Q: The target is a lipoyl-binding domain-containing protein from Lactobacillaceae.

Target sequence: MNEATYFWTKEIDGKTRVGLTKAGQDELGSIKFANLPSVGDQVTAGKTLMSVEAEKAVSDIDSPVSGKIVAVNPQLDNDFDALNGEAEADAWLVDVQPA

Starting nanobody, numbered sequentially: DVQLVESGGGLVQAGGSLRLSCAASGFTVGSSNMYWGRQAPGKGREWVSGIMKNTDRTAYASSVKGRFTISRDNAKNTLYLQMNNLKPEDTALYYCVKFRDFDDLQTSGGGGSAYWGQGTQVTVSS

This is the structural model for those sequences.
């Protein structure tokens, strides 16, 4: 499984922002509901970053980075339309502080 | 031992109401992202409504918004789906789903990412 297909990363003030690429959106299809880490959780590159409700089953998508979750996109508390939209910058998921 | 047991389904006339329950064991319902799904005969699986862990934030499929309400009772460790103004199109097997806890996914070598109940049948007659 290639994490670069699903996620982009961007350095912001010493943190790594992780978002969903357009290719990742296309591969997953319309995202209805997702399971994301919480602030304070430790994520490990190559282990699950998020789980999504997809057509056939819940799919696990592996993290491209390791570190501590320090922010989660607050727009996802309302709905997941940001993850299905055209603007990749709006489809950010989490900010990760490297160990 | 995560276990999810749905109940409250049955036969109801259009316009009627039902309340589904999902009794959980092996975890605390308030600490997990959970949702209700449904599957009608001969059709694909449909996500219905979800509720976010640690908050009361909820989301609904457009087909049920305004008619269905998801809720949970942490003291009874139970997830609910209140279904009002039922339509024949709501006929389906309804099931609850728990995402695996994030820490569990970090340490497991594989397996599914969710636990599923067996479902409770809802049939809405016209």
């Amino acid at each position: 499984m290639n994490e670069a297909t699903y996620f982009w990363t961007k350095e912001i003030d010493g943190k790594t922002r992780v978002g969903l690429t357009k290719a990742g959106q296309d591969e997953l299809g319309s995202i209805k509901f997702a399971n994301l880490p919480s602030v304070g959780d430790q994520v490990t590159a190559g282990k699950t970053l998020m789980s999504v409700e997809a057509e056939k089953a819940v799919s696990d998508i592996d993290s491209p980075v390791s570190g501590k979750i320090v922010a989660v996109n607050p727009q996802l508390d309302n709905d997941f339309d940001a993850l299905n939209g055209e603007a990749e910058a709006d489809a950010w998921l989490v900010d990760v502080q490297p160990a | 031992d995560v276990q999810l047991v749905e109940s409250g389904g049955g036969l109801v006339q259009a316009g009627g109401s039902l309340r589904l329950s999902c009794a959980a064991s092996g975890f605390t319902v308030g600490s997990s992202n959970m949702y209700w799904g449904r599957q009608a005969p001969g059709k694909g699986r449909e996500w219905v409504s979800g509720i976010m862990k640690n908050t009361d934030r909820t989301a609904y499929a457009s087909s049920v918004k305004g008619r269905f309400t998801i809720s949970r009772d942490n003291a009874k460790n139970t997830l609910y789906l209140q279904m009002n103004n039922l339509k024949p199109e709501d006929t389906a097997l309804y099931y609850c789903v728990k995402f695996r806890d994030f820490d569990d996914l970090q340490t497991s070598g594989g397996g599914g990412s969710a636990y599923w109940g067996q479902g409770t049948q809802v049939t809405v007659s016209s």

A: All structures and binding outcomes here are computational estimates, and none has been measured.

Q: What does S113A do in the binder's CDR3?

A: Predicted binding is about the same, so the starting design remains the incumbent. Ser113 hydrogen-bonds to target Asp60, while alanine gives that up and rests against target Val58. Either the bond contributes little or the new nonpolar contact offsets its loss.

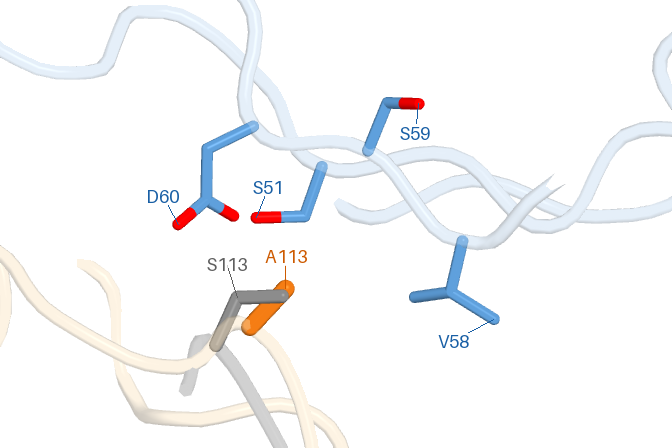
S113A near target Val58 and Asp60, with the old side chain gray, the new one orange and target residues blue. The close-ups each come from a single predicted structure, whose polar contacts are dashed; the text counts only contacts that most of the models share.

Q: And S113K, at the same position?

A: This mutant is predicted to bind worse and is dropped. Lysine could in principle pair with target Asp60, but no reliable binding arrangement emerges. Since serine and alanine are both tolerated, its length or charge may be the obstacle.

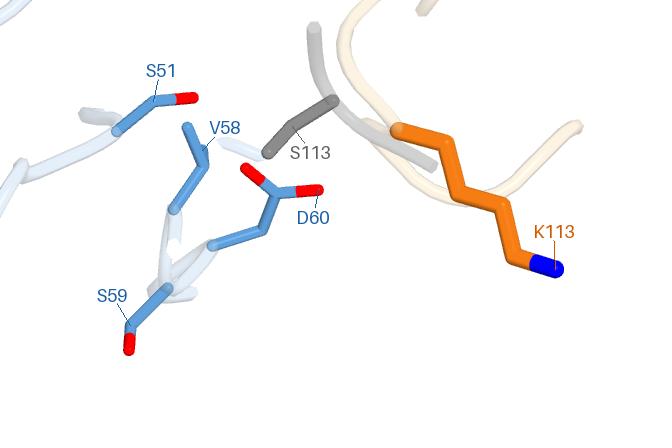
S113K with target Ser51, Val58, Ser59 and Asp60.

Q: How does G50D fare in CDR2?

A: It is computed to be unfavorable, and glycine stays. Binder Gly50 only grazes target Phe33. Aspartate would put a charge beside that nonpolar ring, a plausible cost, though the mutant's placement is too uncertain to confirm it.

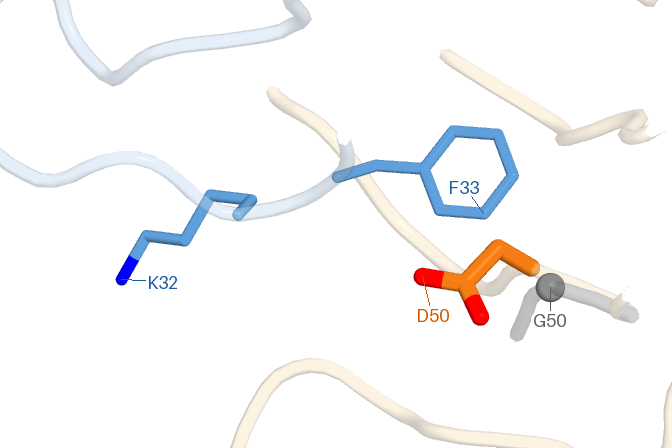
G50D beside target Lys32 and Phe33.

Q: What about a nonpolar residue there, G50I?

A: Predicted binding is weaker again, with no dependable pose, so the incumbent stands. Isoleucine should suit target Phe33 chemically. That both replacements lose suggests little room for a side chain, or a backbone that needs glycine.

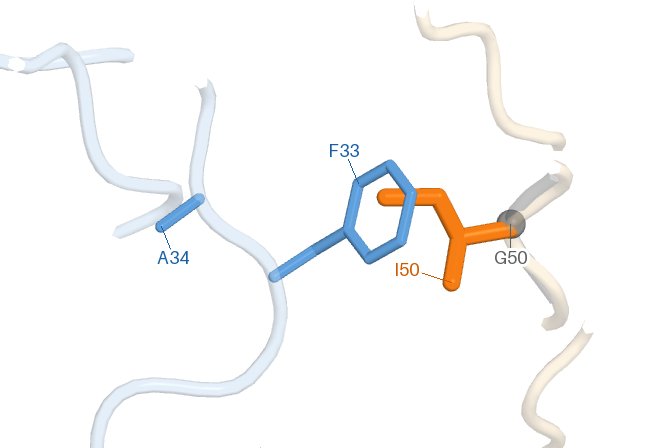
G50I laid onto the earlier design's pose, with target Phe33 and Ala34.

Q: What happens with N33L and Y35R together in CDR1?

A: The pair is predicted to bind worse and is discarded. Binder Asn33 and Tyr35 both lie against target Phe33, and they hydrogen-bond to target Asn35 and Glu53, respectively. Leucine cannot form such a bond, and arginine replaces a ring with a flexible, charged chain. The resulting complex is uncertain, and neither mutation can be blamed separately.

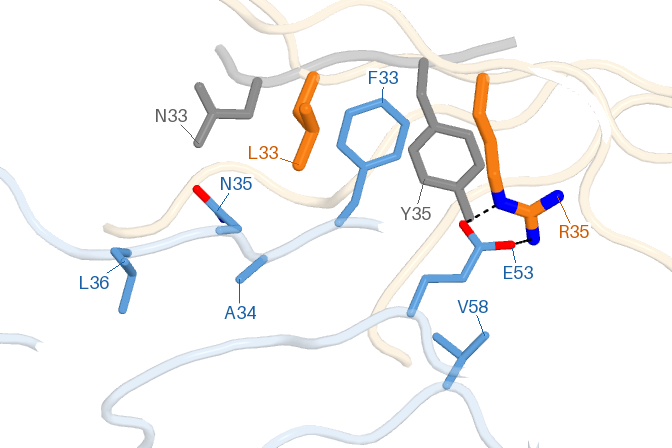
N33L and Y35R with target Phe33, Asn35 and Glu53.

Q: And N33T alone?

A: Predicted binding is stronger, making this the incumbent. Threonine keeps the contact with target Phe33 and the hydrogen bond to target Asn35, and now also packs against that asparagine. Its hydroxyl and methyl groups seem suited to this partly polar, partly aromatic stretch of strand.

Elsewhere, binder Lys53 gains a hydrogen bond to target Leu36's backbone, while binder Met52 and Phe99 reach target Asp77 and Val52, respectively. Binder Gln106 loses its bond to target Thr44's backbone.

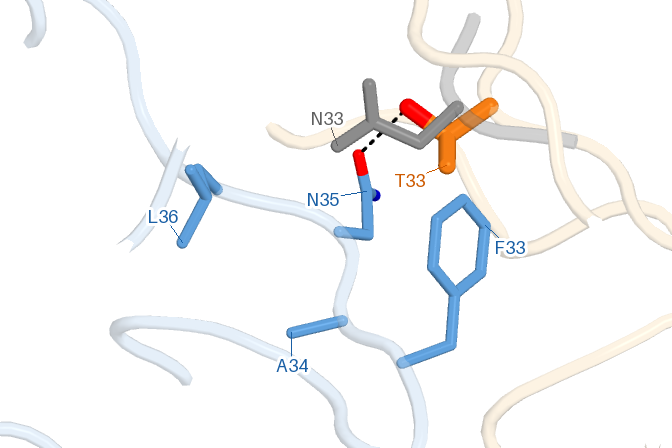
N33T with target Phe33, Ala34, Asn35 and Leu36.

Q: With Thr33 carried forward, what does F99V do in CDR3?

A: It is computed to be highly unfavorable, so phenylalanine stays. Binder Phe99 spans target Phe33, Ala34, Asn35, Ser51 and Val52. Valine is nonpolar too, but probably too short to cover that strand surface, and the mutant has no convincing pose.

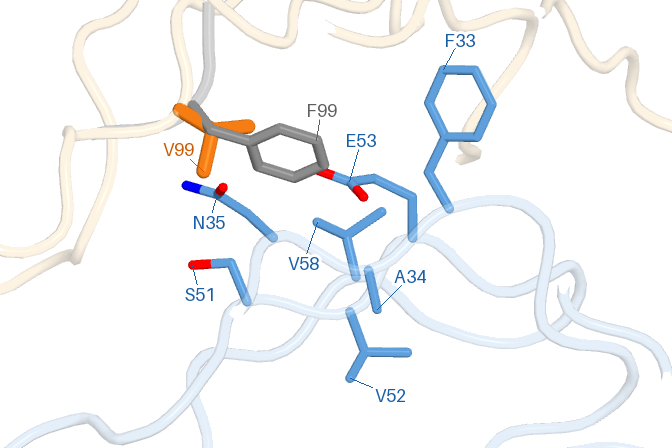
F99V with target Phe33, Ala34, Asn35, Ser51 and Val52.

Q: How about F99H combined with S113F?

A: This mutant is predicted to bind far worse and is set aside. Histidine puts a smaller, more polar ring on the surface binder Phe99 covers, while phenylalanine at 113 adds bulk and cannot hydrogen-bond to target Asp60. With two mutations and an unresolved binding mode, either could be responsible.

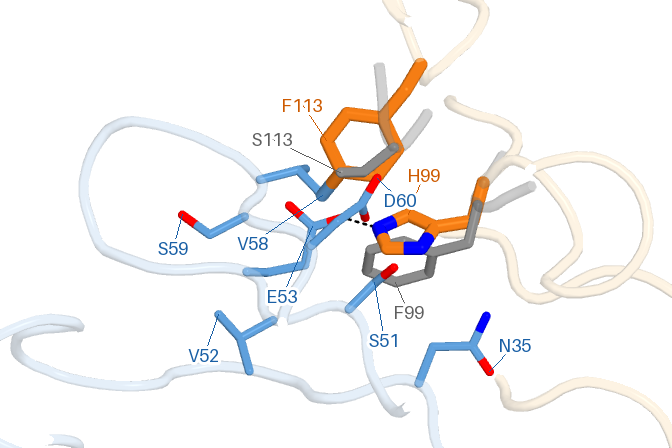
F99H and S113F with target Asn35, Ser51, Val58 and Asp60.

Q: What comes of Y35F in CDR1 with R57I in CDR2?

A: Together they are computed to be favorable, and both enter the incumbent. Binder Phe35 loses tyrosine's hydrogen bond to target Glu53, but still packs against that residue and target Phe33, and adds target Val58. Binder Ile57 stays against target Asp77 without arginine's salt bridge.

Polar interactions must repay the cost of shedding water, so nonpolar packing may serve better here. Neither mutation appears alone, so the credit cannot be divided.

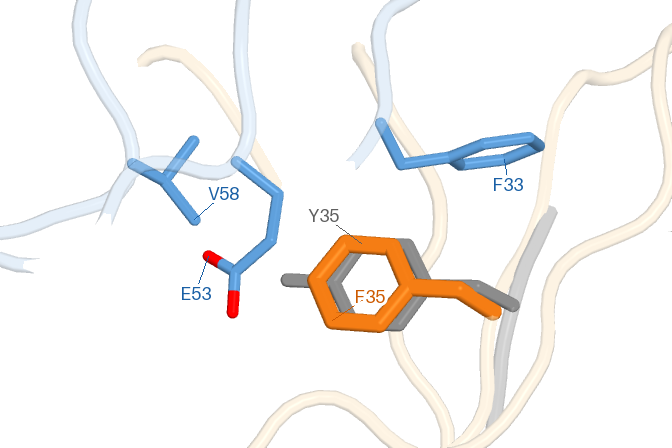
Y35F with target Phe33, Glu53 and Val58.

Q: How does F99W compare with that incumbent?

A: Predicted binding is much weaker, and the mutation is rejected. Binder Phe99 now touches target Glu53 and Val58 as well as its earlier partners. Tryptophan yields no trustworthy complex, perhaps because its double ring overfills the space.

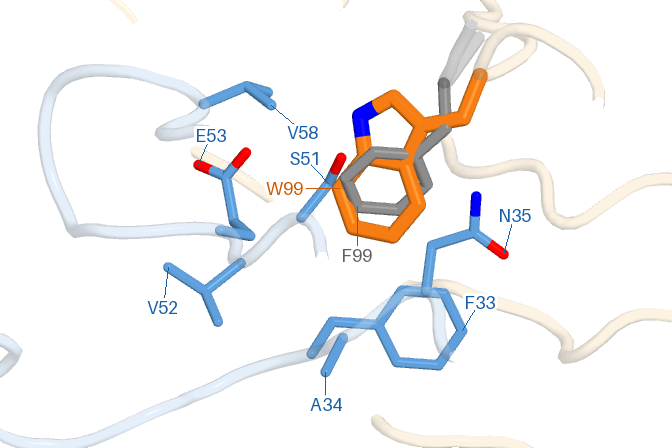
F99W with target Phe33, Asn35, Ser51, Glu53 and Val58.

Q: What does M52R do in CDR2?

A: Predicted binding is essentially unchanged, so methionine stays. Binder Met52 touches target Phe33, Asp77 and Phe80. Arginine keeps the first two, trades Phe80 for target Leu36, and adds a salt bridge to Asp77 and a hydrogen bond to target Leu76's backbone. Those gains may merely balance the lost aromatic contact and the cost of partly burying a charge.

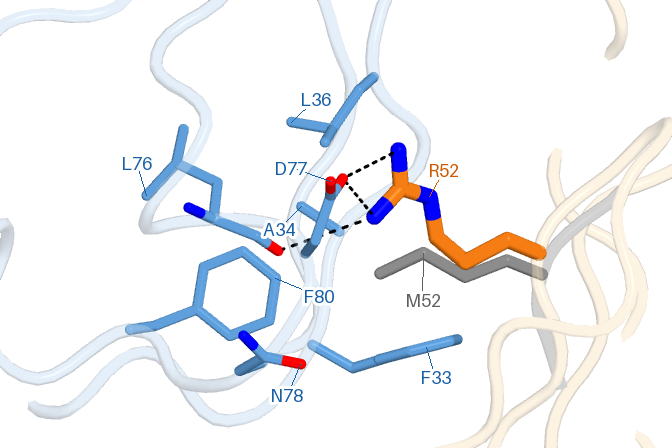
M52R with target Phe33, Leu36, Leu76, Asp77 and Phe80.

Q: And A114W in CDR3?

A: The mutant is predicted to bind much worse and is not kept. Binder Ala114 just brushes target Val58. Tryptophan offers more surface, but its docking is unreliable; it may crowd the target or distort the loop.

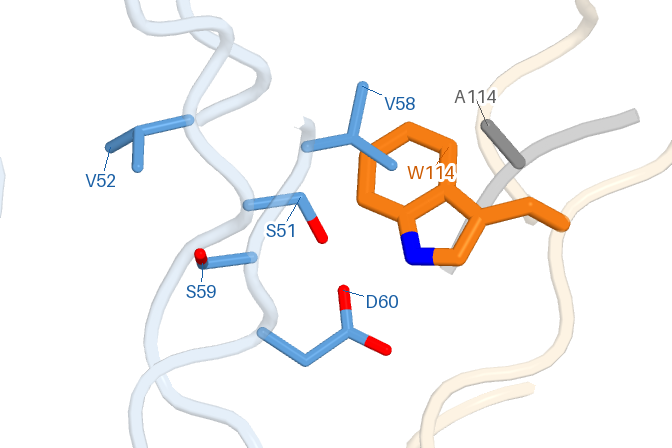
A114W with target Ser51, Val58 and Asp60.

Q: What about F99Y, which adds only a hydroxyl?

A: It is computed to be strongly unfavorable, leaving the incumbent in place. Tyrosine hydrogen-bonds to target Glu53 and still touches target Asn35 and Ser51, but loses the packing on target Phe33, Ala34, Val52 and Val58. Binder Phe35 also leaves target Phe33, and framework Arg45 loses its salt bridge to target Glu53.

New contacts from binder Ile57 to target Asn78 and binder Gln106 to target Thr44 apparently cannot compensate. Together with valine and tryptophan, this suggests a site closely fitted to phenylalanine.

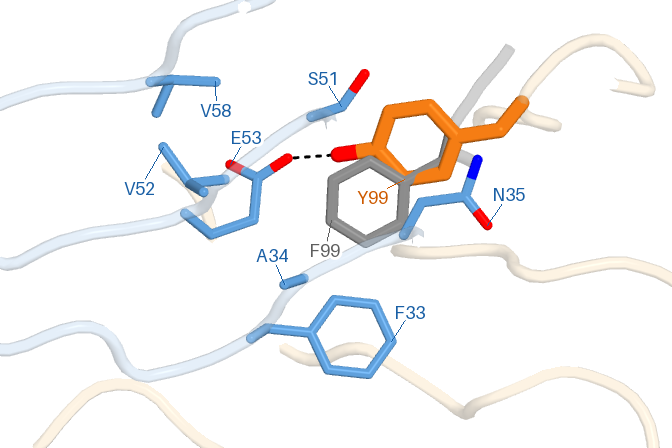
F99Y with target Phe33, Asn35, Ser51, Glu53 and Val58.

Q: How does I57Y fare in CDR2?

A: Predicted binding is far weaker, so isoleucine remains. Both side chains rest on target Asp77, and the only contact lost is between binder Arg45 and target Ala57. The contacts do not explain so large a drop.

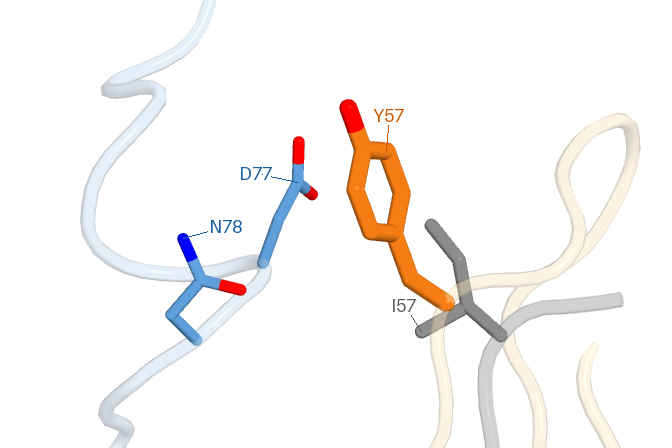
I57Y beside target Asp77 and Asn78.

Q: And A59Q, in the same loop?

A: This mutant is predicted to bind far better and becomes the incumbent. Binder Ala59 touches only target Phe33. Glutamine keeps that contact, extends to target Asn78 and Phe80, and hydrogen-bonds to the backbone of target Leu76 and Asp77. Its length and neutral amide appear to link the strand and helical patches.

Binder Met52 also gains target Leu36, while binder Phe102 loses target Pro37 and Gln42.

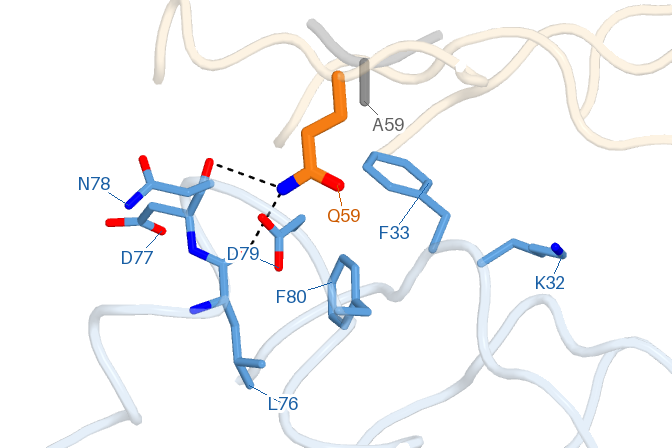
A59Q with target Phe33, Leu76, Asp77, Asn78 and Phe80.

Q: With Gln59 in place, what do F99M and Q106H do in CDR3?

A: The combination is computed to be very unfavorable and is dropped. Methionine replaces Phe99's flat ring with a flexible chain, and histidine may not reproduce binder Gln106's hydrogen bond to target Thr48's backbone. No clear pose emerges. Earlier results make position 99 the likelier cause, but this pair cannot establish that.

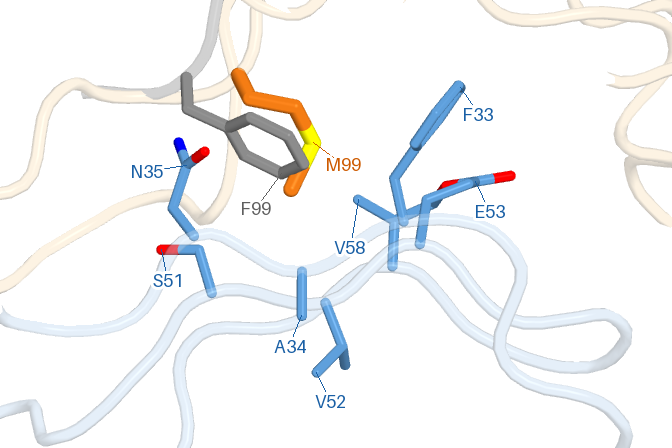
F99M with target Phe33, Asn35, Ser51, Val52 and Val58.

Q: What about Q106N alone?

A: Predicted binding hardly changes, and glutamine is retained. The shorter asparagine loses the bond to target Thr48 and makes no lasting target contact. Binder Phe102 meanwhile shifts from target Asp41 and Val43 to Asn35, Thr48 and Met50, suggesting that this part of the loop can settle in more than one way.

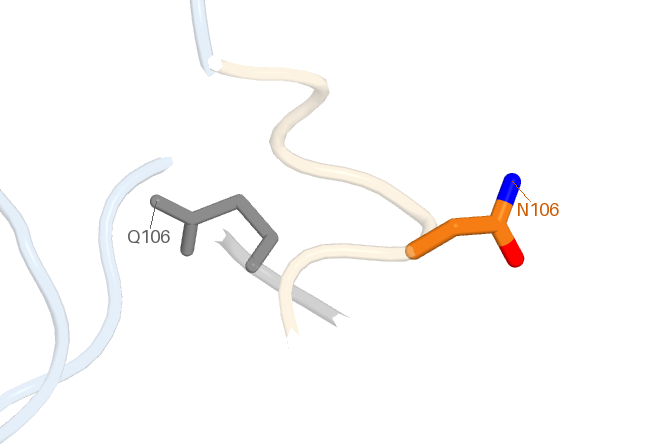
Q106N with the old binder laid onto the new pose and no target residue close enough to draw.

Q: Which design comes out best overall?

A: The one carrying N33T, Y35F, R57I and A59Q. It is predicted to bind far better than the start, with a confidently modelled interface.

Its sequence: DVQLVESGGGLVQAGGSLRLSCAASGFTVGSSTMFWGRQAPGKGREWVSGIMKNTDITQYASSVKGRFTISRDNAKNTLYLQMNNLKPEDTALYYCVKFRDFDDLQTSGGGGSAYWGQGTQVTVSS

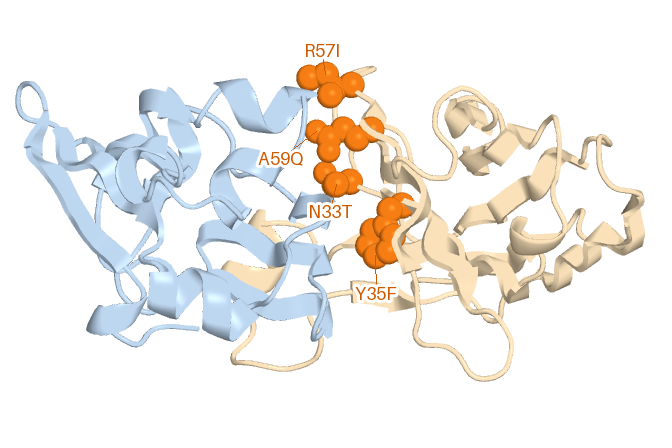
The whole final complex, with the target pale blue, the binder pale orange and side chains that differ from the start as orange spheres.

Q: What does this target want from a binder?

A: The predictions favor close packing around target Phe33, supplied by binder Thr33, Phe35, Trp47, Met52, Gln59 and Phe99. Position 99 appears to need phenylalanine to cover the neighboring strands. Neutral hydrogen bonding is favored alongside that packing: compact threonine at 33 for target Asn35, and longer glutamine at 59 for the backbone of target Leu76 and Asp77. Nonpolar Phe35 and Ile57 are favored as a pair.

Binder positions 52, 106 and 113 tolerate arginine, asparagine and alanine, respectively, without predicted gain. The predictions argue against replacing Gly50 or Phe99, and against tyrosine at 57, lysine at 113 or tryptophan at 114. Despite the target's acidic residues, adding positive charge brings no predicted benefit in these mutants; fit seems to matter more.